Q: The target is a nucleotidyltransferase domain-containing protein from Candidatus Rokubacteria bacterium: MSVLAAVTALLTAHRTRFALIGAAAMAVHGVSRATSDLDLLVVNVECLQTSYWKSSELGGADVAIHAGDVDDPLAGVIRIRESEASQPLDLVVGRGPWVPAVLQRARDAEIEGVRLPVATPSDLILLKLYAGGSQDAWDIEQLLAAGDSAAIGAAVERELPALPTEARHLWRRIRG

The starting design is a 71-residue minibinder: GAYELYAFRVARYGEKFIRENPKISEEDRRELESLISQIEEDLENGGSSDRIFELVFALQKAIRRVRRQLR

How does it sit on the target?

A: The structures and binding effects discussed here are all computed predictions, not measurements. In the binder's first helix, Ala2 nestles against target Asp39, Asp90, Leu91 and Val92. Binder Leu5, Tyr6 and Arg9 cover a largely nonpolar target surface including Leu74, Val77, Tyr130 and Ala131. The third helix meets target His66, Asp69, Asp72 and Arg79. Each design alters the template, meaning the best binder so far.

Q: Give me a call on Leu5Asn/Tyr6Trp/Glu44Met: keep, cut, or indifferent?

A: Cut; predicted binding worsens. Binder Asn5 loses leucine's contacts with target Val92 and Tyr130, Trp6 loses target Gly76 and Val92, and Met44 gives up a hydrogen bond to target Ser134. The binder also shifts. Poorer nonpolar packing is a plausible cause, though no single change can be blamed.

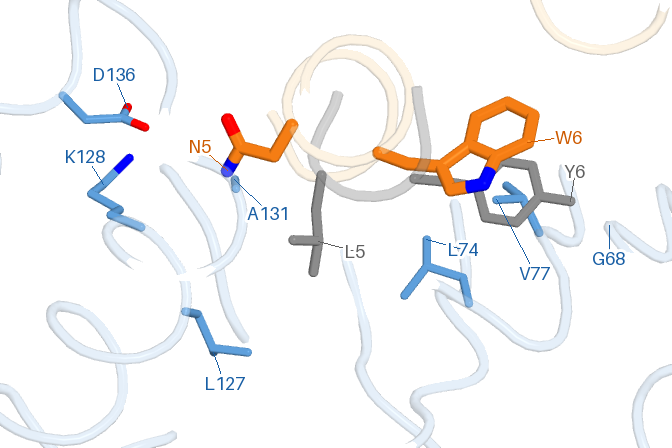
Tyr6Trp and Leu5Asn near target Leu74, Val77 and Ala131, with old side chains gray, new ones orange and target residues blue. Throughout, dashed lines are the polar contacts of just the one model drawn; the text goes by what most predictions agree on, which may be fewer bonds.

Q: How does Phe8Gly/Asp42Asn/Glu44Asp look for binding?

A: Unremarkable, with predicted binding about unchanged, so the template stays. Binder Gly8 only grazes target Ala131, Asp44 preserves the hydrogen bond to target Ser134, and binder position 42 has no lasting contact either way. The Phe8 ring seems dispensable here.

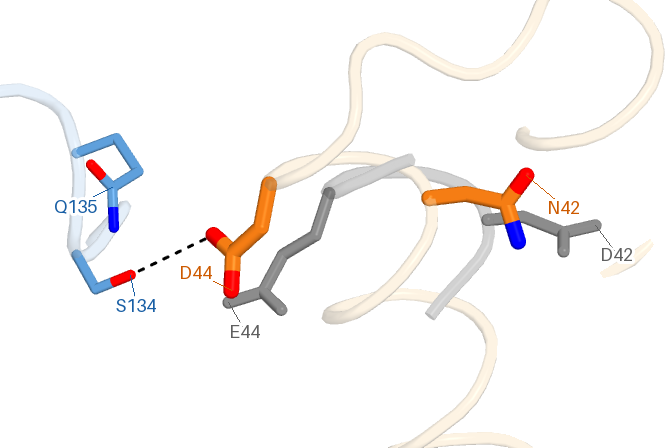
Glu44Asp and Asp42Asn, with target Ser134 and Gln135.

Q: Tell me whether Ser49Val leaves the design binding better or worse than the template.

A: Better, by prediction, and it becomes the template. Binder Ser49, in the third helix, hydrogen-bonds to target Arg79, whereas valine rests against it. Binder Asp50 loses its salt bridges to target Arg79 and Arg81, which suggests that packing against arginine's long side chain can outweigh polar pairings that compete with water.

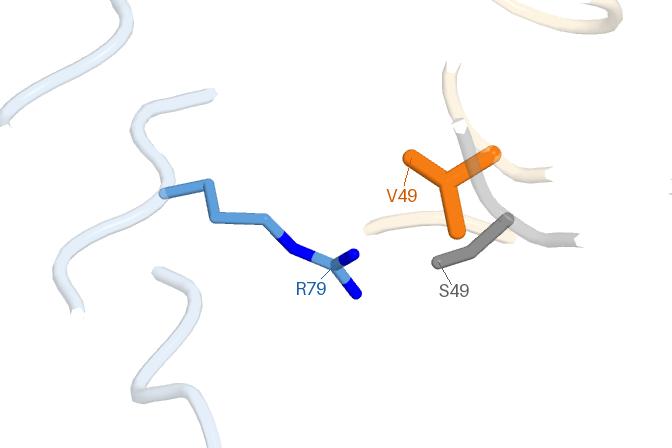
Ser49Val beside target Arg79.

Q: Is the interaction with the target likely to be reinforced by Phe8Gln/Phe53Leu/Phe57Lys?

A: Yes, it is predicted to strengthen, and all three changes carry forward. Binder position 8 moves its contact from target Gly133 to Ala131. Binder Leu53 keeps target His66 but loses Val77, while binder Lys57 reaches that histidine where phenylalanine had no stable partner. Binder Tyr3 also gains target Arg79. The added contacts may help, but the changes share the credit.

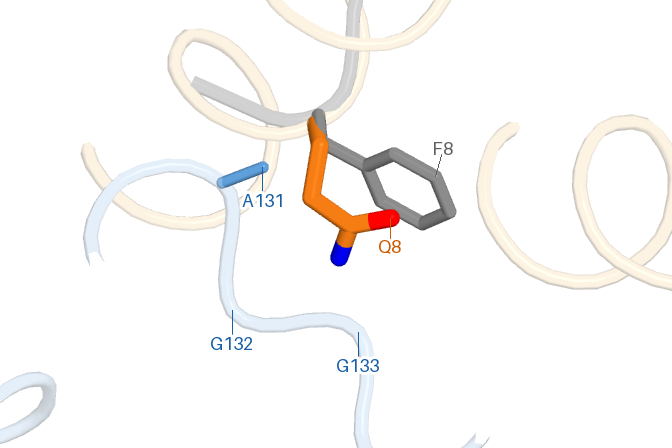
Phe8Gln with target Ala131, Gly132 and Gly133.

Q: Keep, cut, or indifferent on Leu5Met/Arg9Val?

A: Indifferent; modelled binding is flat and the template stands. Binder Met5 trades target Val92 and Ala131 for Leu127. Binder Val9 keeps arginine's packing and adds target Ala131, but loses the hydrogen bond to target Tyr130's backbone and the salt bridge to Glu166. Binder Arg19 takes over that bridge, so gains may offset losses.

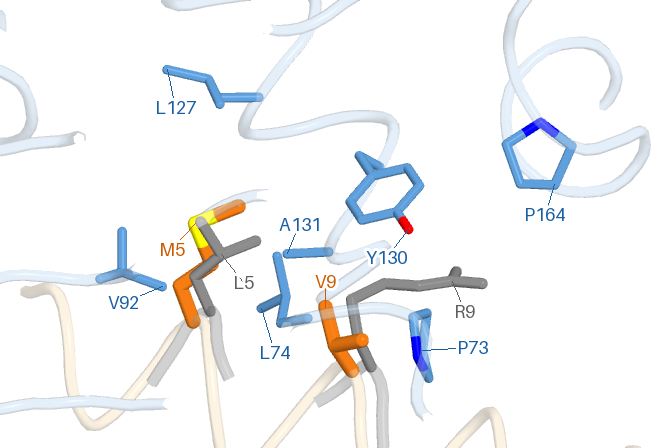
Arg9Val and Leu5Met among target Pro73, Leu74, Leu127 and Tyr130.

Q: How does binding look with Gly1Ala/Leu5Asp/Gln8Arg?

A: Very poor; predicted binding deteriorates sharply. Binder Asp5 loses target Leu74 and Val92 and lies near the similarly charged target Asp136. Binder Arg8 makes only glancing contact, and the binder shifts. Lost packing and repulsion probably outweigh the new backbone hydrogen bond from binder Ala1 to target Asp37.

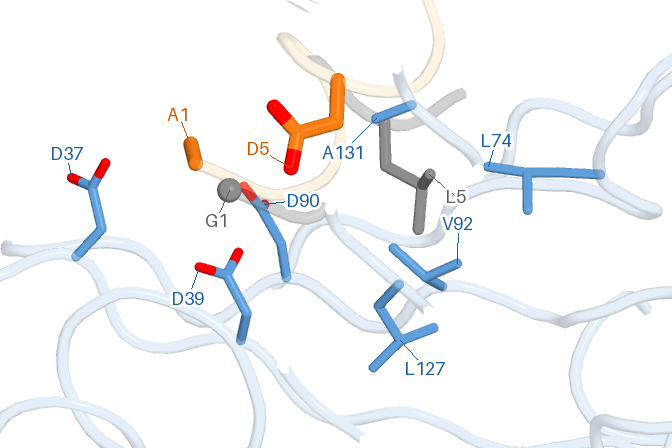
Leu5Asp and Gly1Ala with target Asp37, Leu74, Val92 and Ala131.

Q: Does Ser37Ala leave binding better or worse than the template's?

A: Neither; computed binding looks about equal, and the change is not adopted. This position in the binder's second helix has no sustained contact with the target as either serine or alanine.

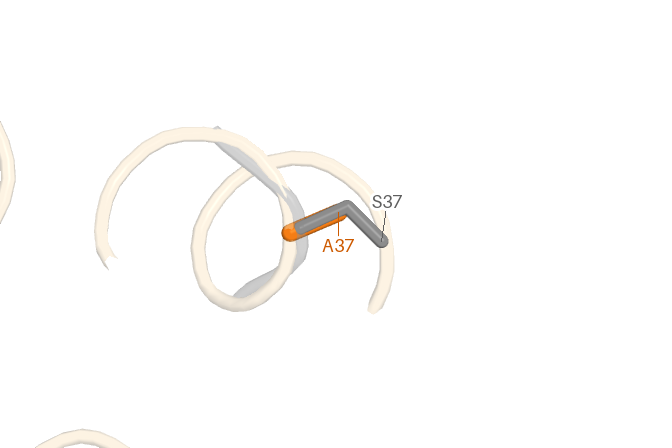
Ser37Ala, with no target residue near enough to draw.

Q: Is Leu5Lys likely to reinforce the interaction?

A: No, it is predicted to undermine it severely. Binder Leu5 touches target Leu74, Val92 and Ala131. Lysine abandons them for a salt bridge with target Asp136, close to the positive target Lys128, and the binder shifts. This lone change suggests that a salt bridge is a poor substitute for nonpolar packing here.

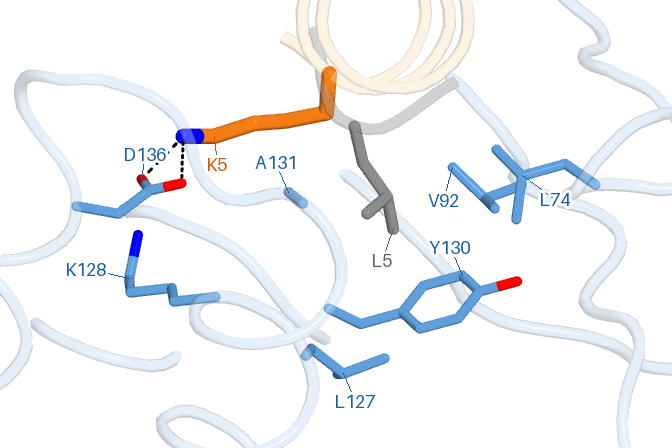
Leu5Lys with target Leu74, Val92, Lys128 and Asp136.

Q: What is your call on Arg9Ile: keep, cut, or indifferent?

A: Cut; binding is expected to worsen. Binder Ile9 lies against target Pro73, Leu74, Tyr130 and Ala131, but its side chain cannot make arginine's bonds to the target's Tyr130 backbone and Glu166. Nothing elsewhere replaces them, which may explain the decline.

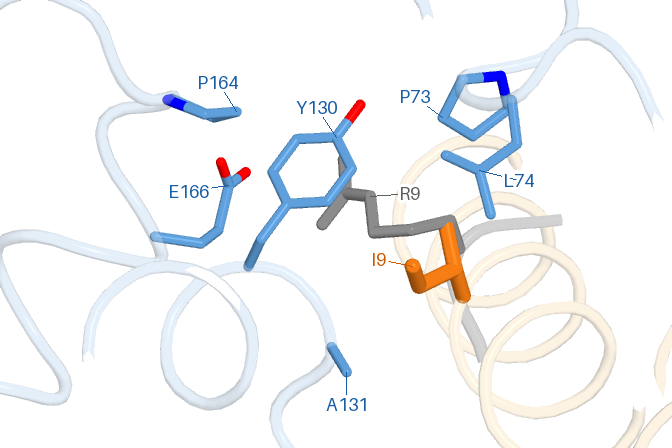
Arg9Ile with target Pro73, Leu74, Tyr130 and Glu166.

Q: How does Tyr6Ile look for binding?

A: Very poor, with a large predicted loss. Binder Tyr6 hydrogen-bonds to target His66 and lies across Leu74, Gly76 and Val77. With isoleucine, the binder cannot be placed reliably, so its new contacts are unknown. A shorter, branched side chain presumably replaces neither the flat ring nor its hydroxyl.

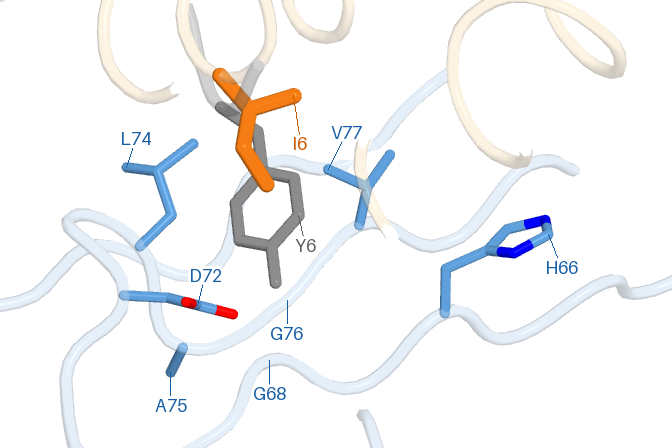
Tyr6Ile with target His66, Leu74, Gly76 and Val77.

Q: Tell me whether the Tyr3Phe/Leu5Ile/Arg9Leu design binds better or worse than the template.

A: Far worse, in the prediction. Binder Phe3 loses target Asp90, Ile5 merely brushes target Ala131, and Leu9 keeps packing but lacks arginine's polar bonds. Shape may matter at position 5 as well as hydrophobicity, although this design cannot separate the three effects.

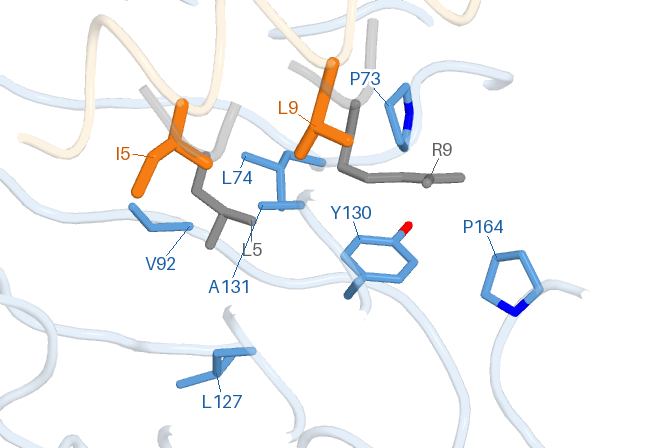
Arg9Leu and Leu5Ile among target Leu74, Val92, Tyr130 and Ala131.

Q: Is the interaction likely to be reinforced by Leu5Phe/Gln60Leu?

A: No, it is expected to stay about as is, and the template holds. Binder Phe5 keeps leucine's partners and adds target Leu127 and Tyr130. However, binder Leu60 forfeits hydrogen bonds to target His66 and Asp72, and binder Ala2 loses much of its packing. The ring seems to fit, with any benefit perhaps cancelled by those losses.

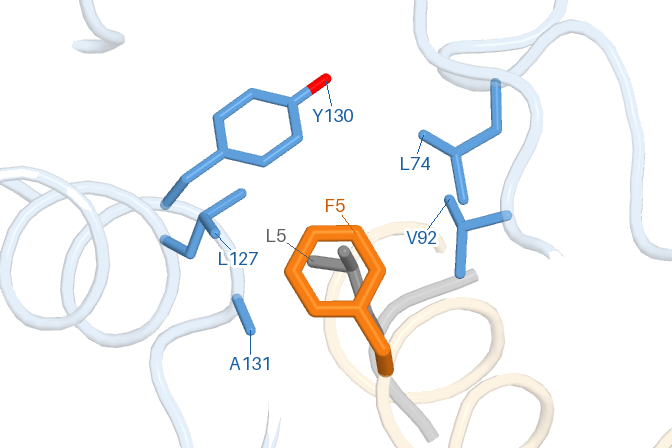
Leu5Phe among target Leu74, Val92, Leu127 and Tyr130.

Q: Give me a call on Arg9Ile/Glu44Tyr.

A: Cut; modelled binding worsens. Binder Ile9 again lacks arginine's polar bonds, Tyr44 loses a hydrogen bond to target Gln135, and binder Leu5 loses its packing. Binder Arg19 pairs with target Glu166 and binder Arg12 bonds to target Tyr130's backbone, but these replacements are apparently not enough.

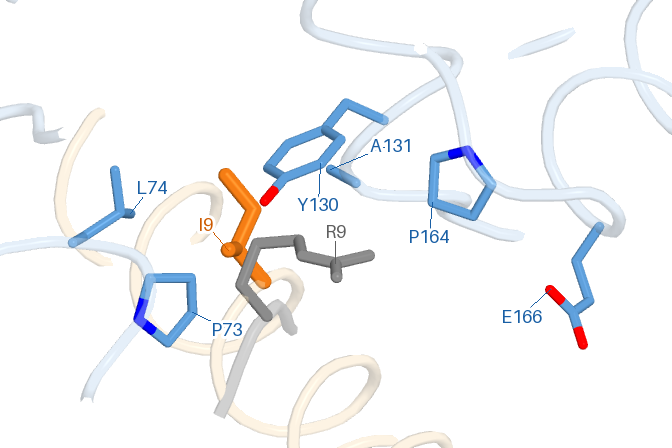
Arg9Ile near target Pro73, Tyr130, Ala131 and Glu166.

Q: How does Tyr6Thr look for binding?

A: Very poor; predicted binding falls steeply. Binder Thr6 still touches target Leu74 and Val77, but loses target Gly76 and both the packing and the hydrogen bond with target His66. Nearby, binder Tyr3 loses target Arg79 and binder Arg9 loses target Leu74. Threonine has a hydroxyl too, but is probably too short to span the surface that tyrosine covers.

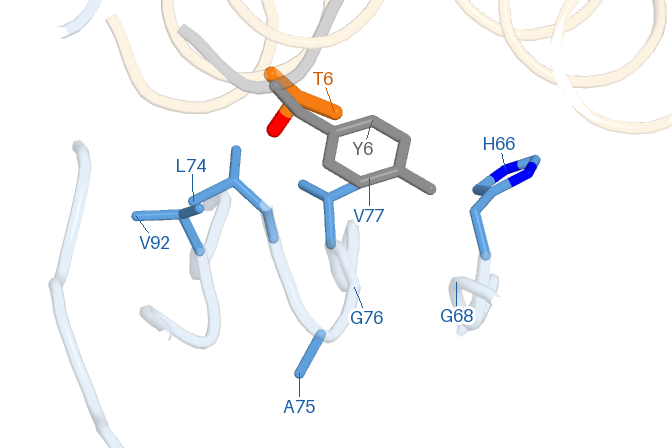
Tyr6Thr with target His66, Leu74, Gly76 and Val77.

Q: Tell me whether Arg9Val/Arg12Asn leaves binding better or worse than the template's.

A: Better, as predicted, making this the template. Binder Val9 sits against target Pro73, Leu74, Tyr130 and Ala131, while binder Arg19 inherits the salt bridge to target Glu166. Binder position 12 moves its hydrogen bond from the backbone of target Gly132 to that of Ala131, though binder Leu5 loses target Leu74 and Val92. Valine brings no gain alongside Leu5Met, so the benefit may depend on Asn12 or on the combination.

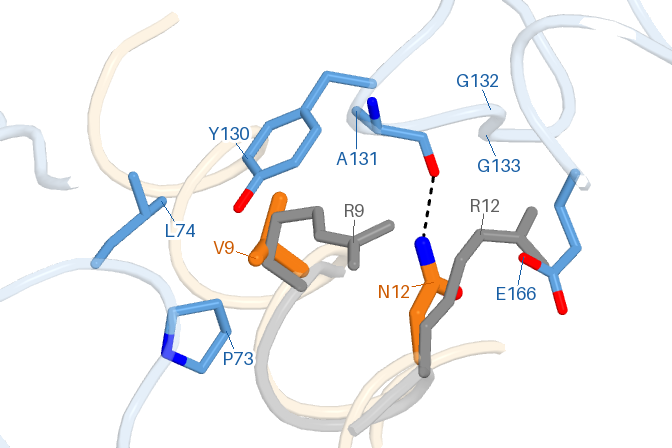
Arg9Val and Arg12Asn with target Pro73, Tyr130, Ala131, Gly132 and Glu166.

Q: Is the interaction likely to be reinforced by Leu5Arg/Lys57Trp/Gln60Phe?

A: No, it is expected to weaken greatly. In the template, binder Leu5 touches target Ala131, binder Lys57 rests on target His66, and binder Gln60 hydrogen-bonds to target His66 and Asp72. The altered binder has no dependable placement, so there are no new contacts to explain the result. Arginine fits the pattern of charged residues faring badly at position 5, but the two bulky rings could also contribute.

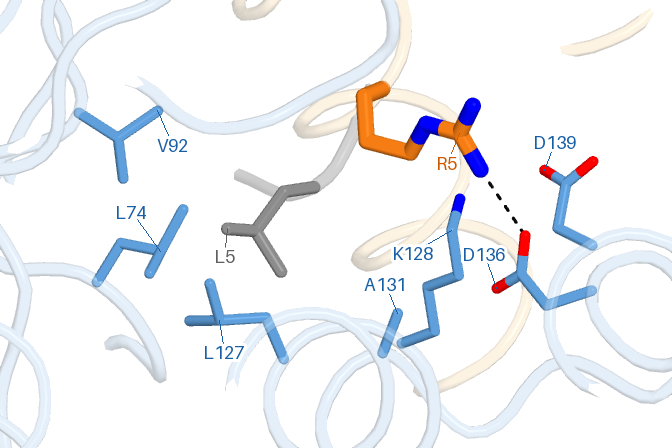
Leu5Arg among target Leu74, Lys128, Ala131 and Asp136.

Q: Keep, cut, or indifferent on Tyr13His?

A: Indifferent; computed binding is flat, so the template keeps tyrosine. Either ring at this position in the binder's first helix lies against target Pro73, which may be all that is needed there. Binder Tyr6 loses its hydrogen bond to target His66 with little apparent cost, hinting that its packing matters more than that bond.

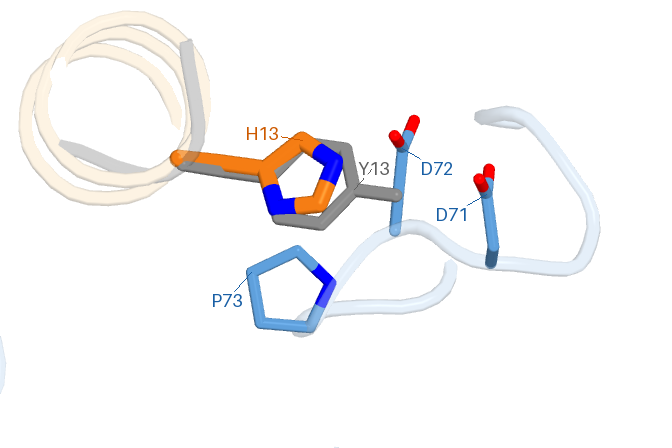
Tyr13His beside target Asp71, Asp72 and Pro73.

Q: How does Ala2Ser/Gln8His/Arg64Lys look for binding?

A: Poor; modelled binding deteriorates. Binder Ser2 keeps alanine's contacts and adds hydrogen bonds to target Asp39 and the backbones of target Leu40 and Asp90. However, binder His8 loses target Gly133, and binder Lys64 keeps the salt bridge to target Asp69 without arginine's packing. Binder Tyr6 and Gln60 also lose their hydrogen bonds to target His66. The new bonds seem not to repay these losses, though the three changes cannot be judged separately.

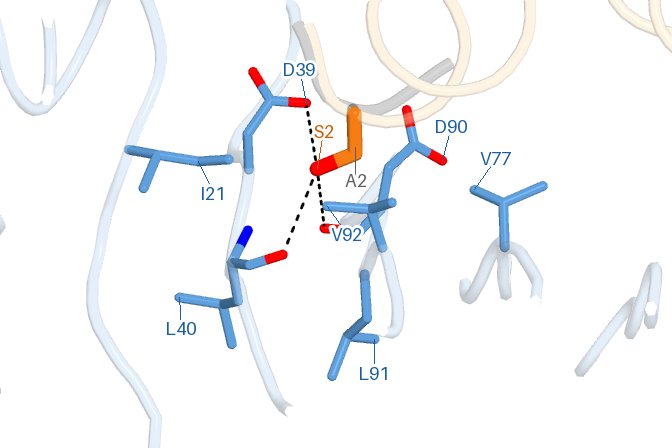
Ala2Ser with target Asp39, Leu40, Asp90 and Val92.

Q: Which design comes out best overall?

A: The one carrying Phe8Gln/Arg9Val/Arg12Asn/Ser49Val/Phe53Leu/Phe57Lys. It is predicted to bind far better than the starting design, and its interface is modelled with confidence.

Its sequence is: GAYELYAQVVANYGEKFIRENPKISEEDRRELESLISQIEEDLENGGSVDRILELVKALQKAIRRVRRQLR

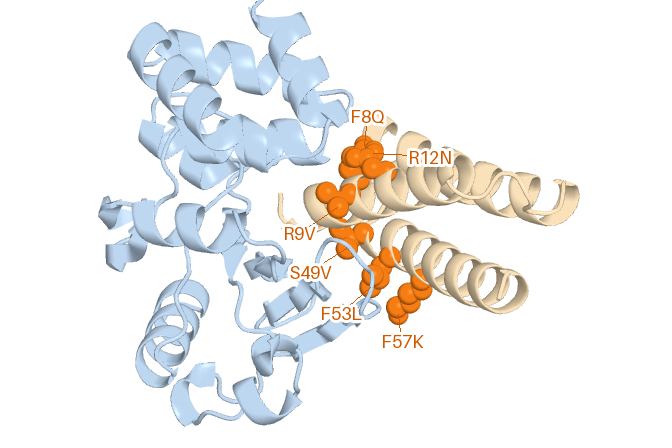
The final complex, with the target pale blue, the binder pale orange and the side chains that differ from the start as orange spheres.

Q: What does this target want from a binder?

A: The predictions favor a first helix that packs closely on the target's nonpolar surface. Binder position 6 does best as tyrosine, spanning target His66, Leu74, Gly76 and Val77. Position 5 suits leucine, with methionine and phenylalanine tolerated in combinations. Binder Ala2 and Tyr3 extend the contact toward target Asp39, Asp90 and Arg79. At position 9, valine is favored together with Asn12, while binder Arg19 supplies the positive partner for target Glu166.

On the third helix, the predictions favor a small nonpolar Val49 against target Arg79. The best design also sets binder Leu53 and Lys57 against target His66, and retains polar Gln60 and positive Arg64 facing target Asp72 and Asp69, respectively.

They argue against a charge at binder position 5, a short branched side chain at 6, and isoleucine at 9. They also caution against giving up nonpolar packing merely to gain a salt bridge or hydrogen bond.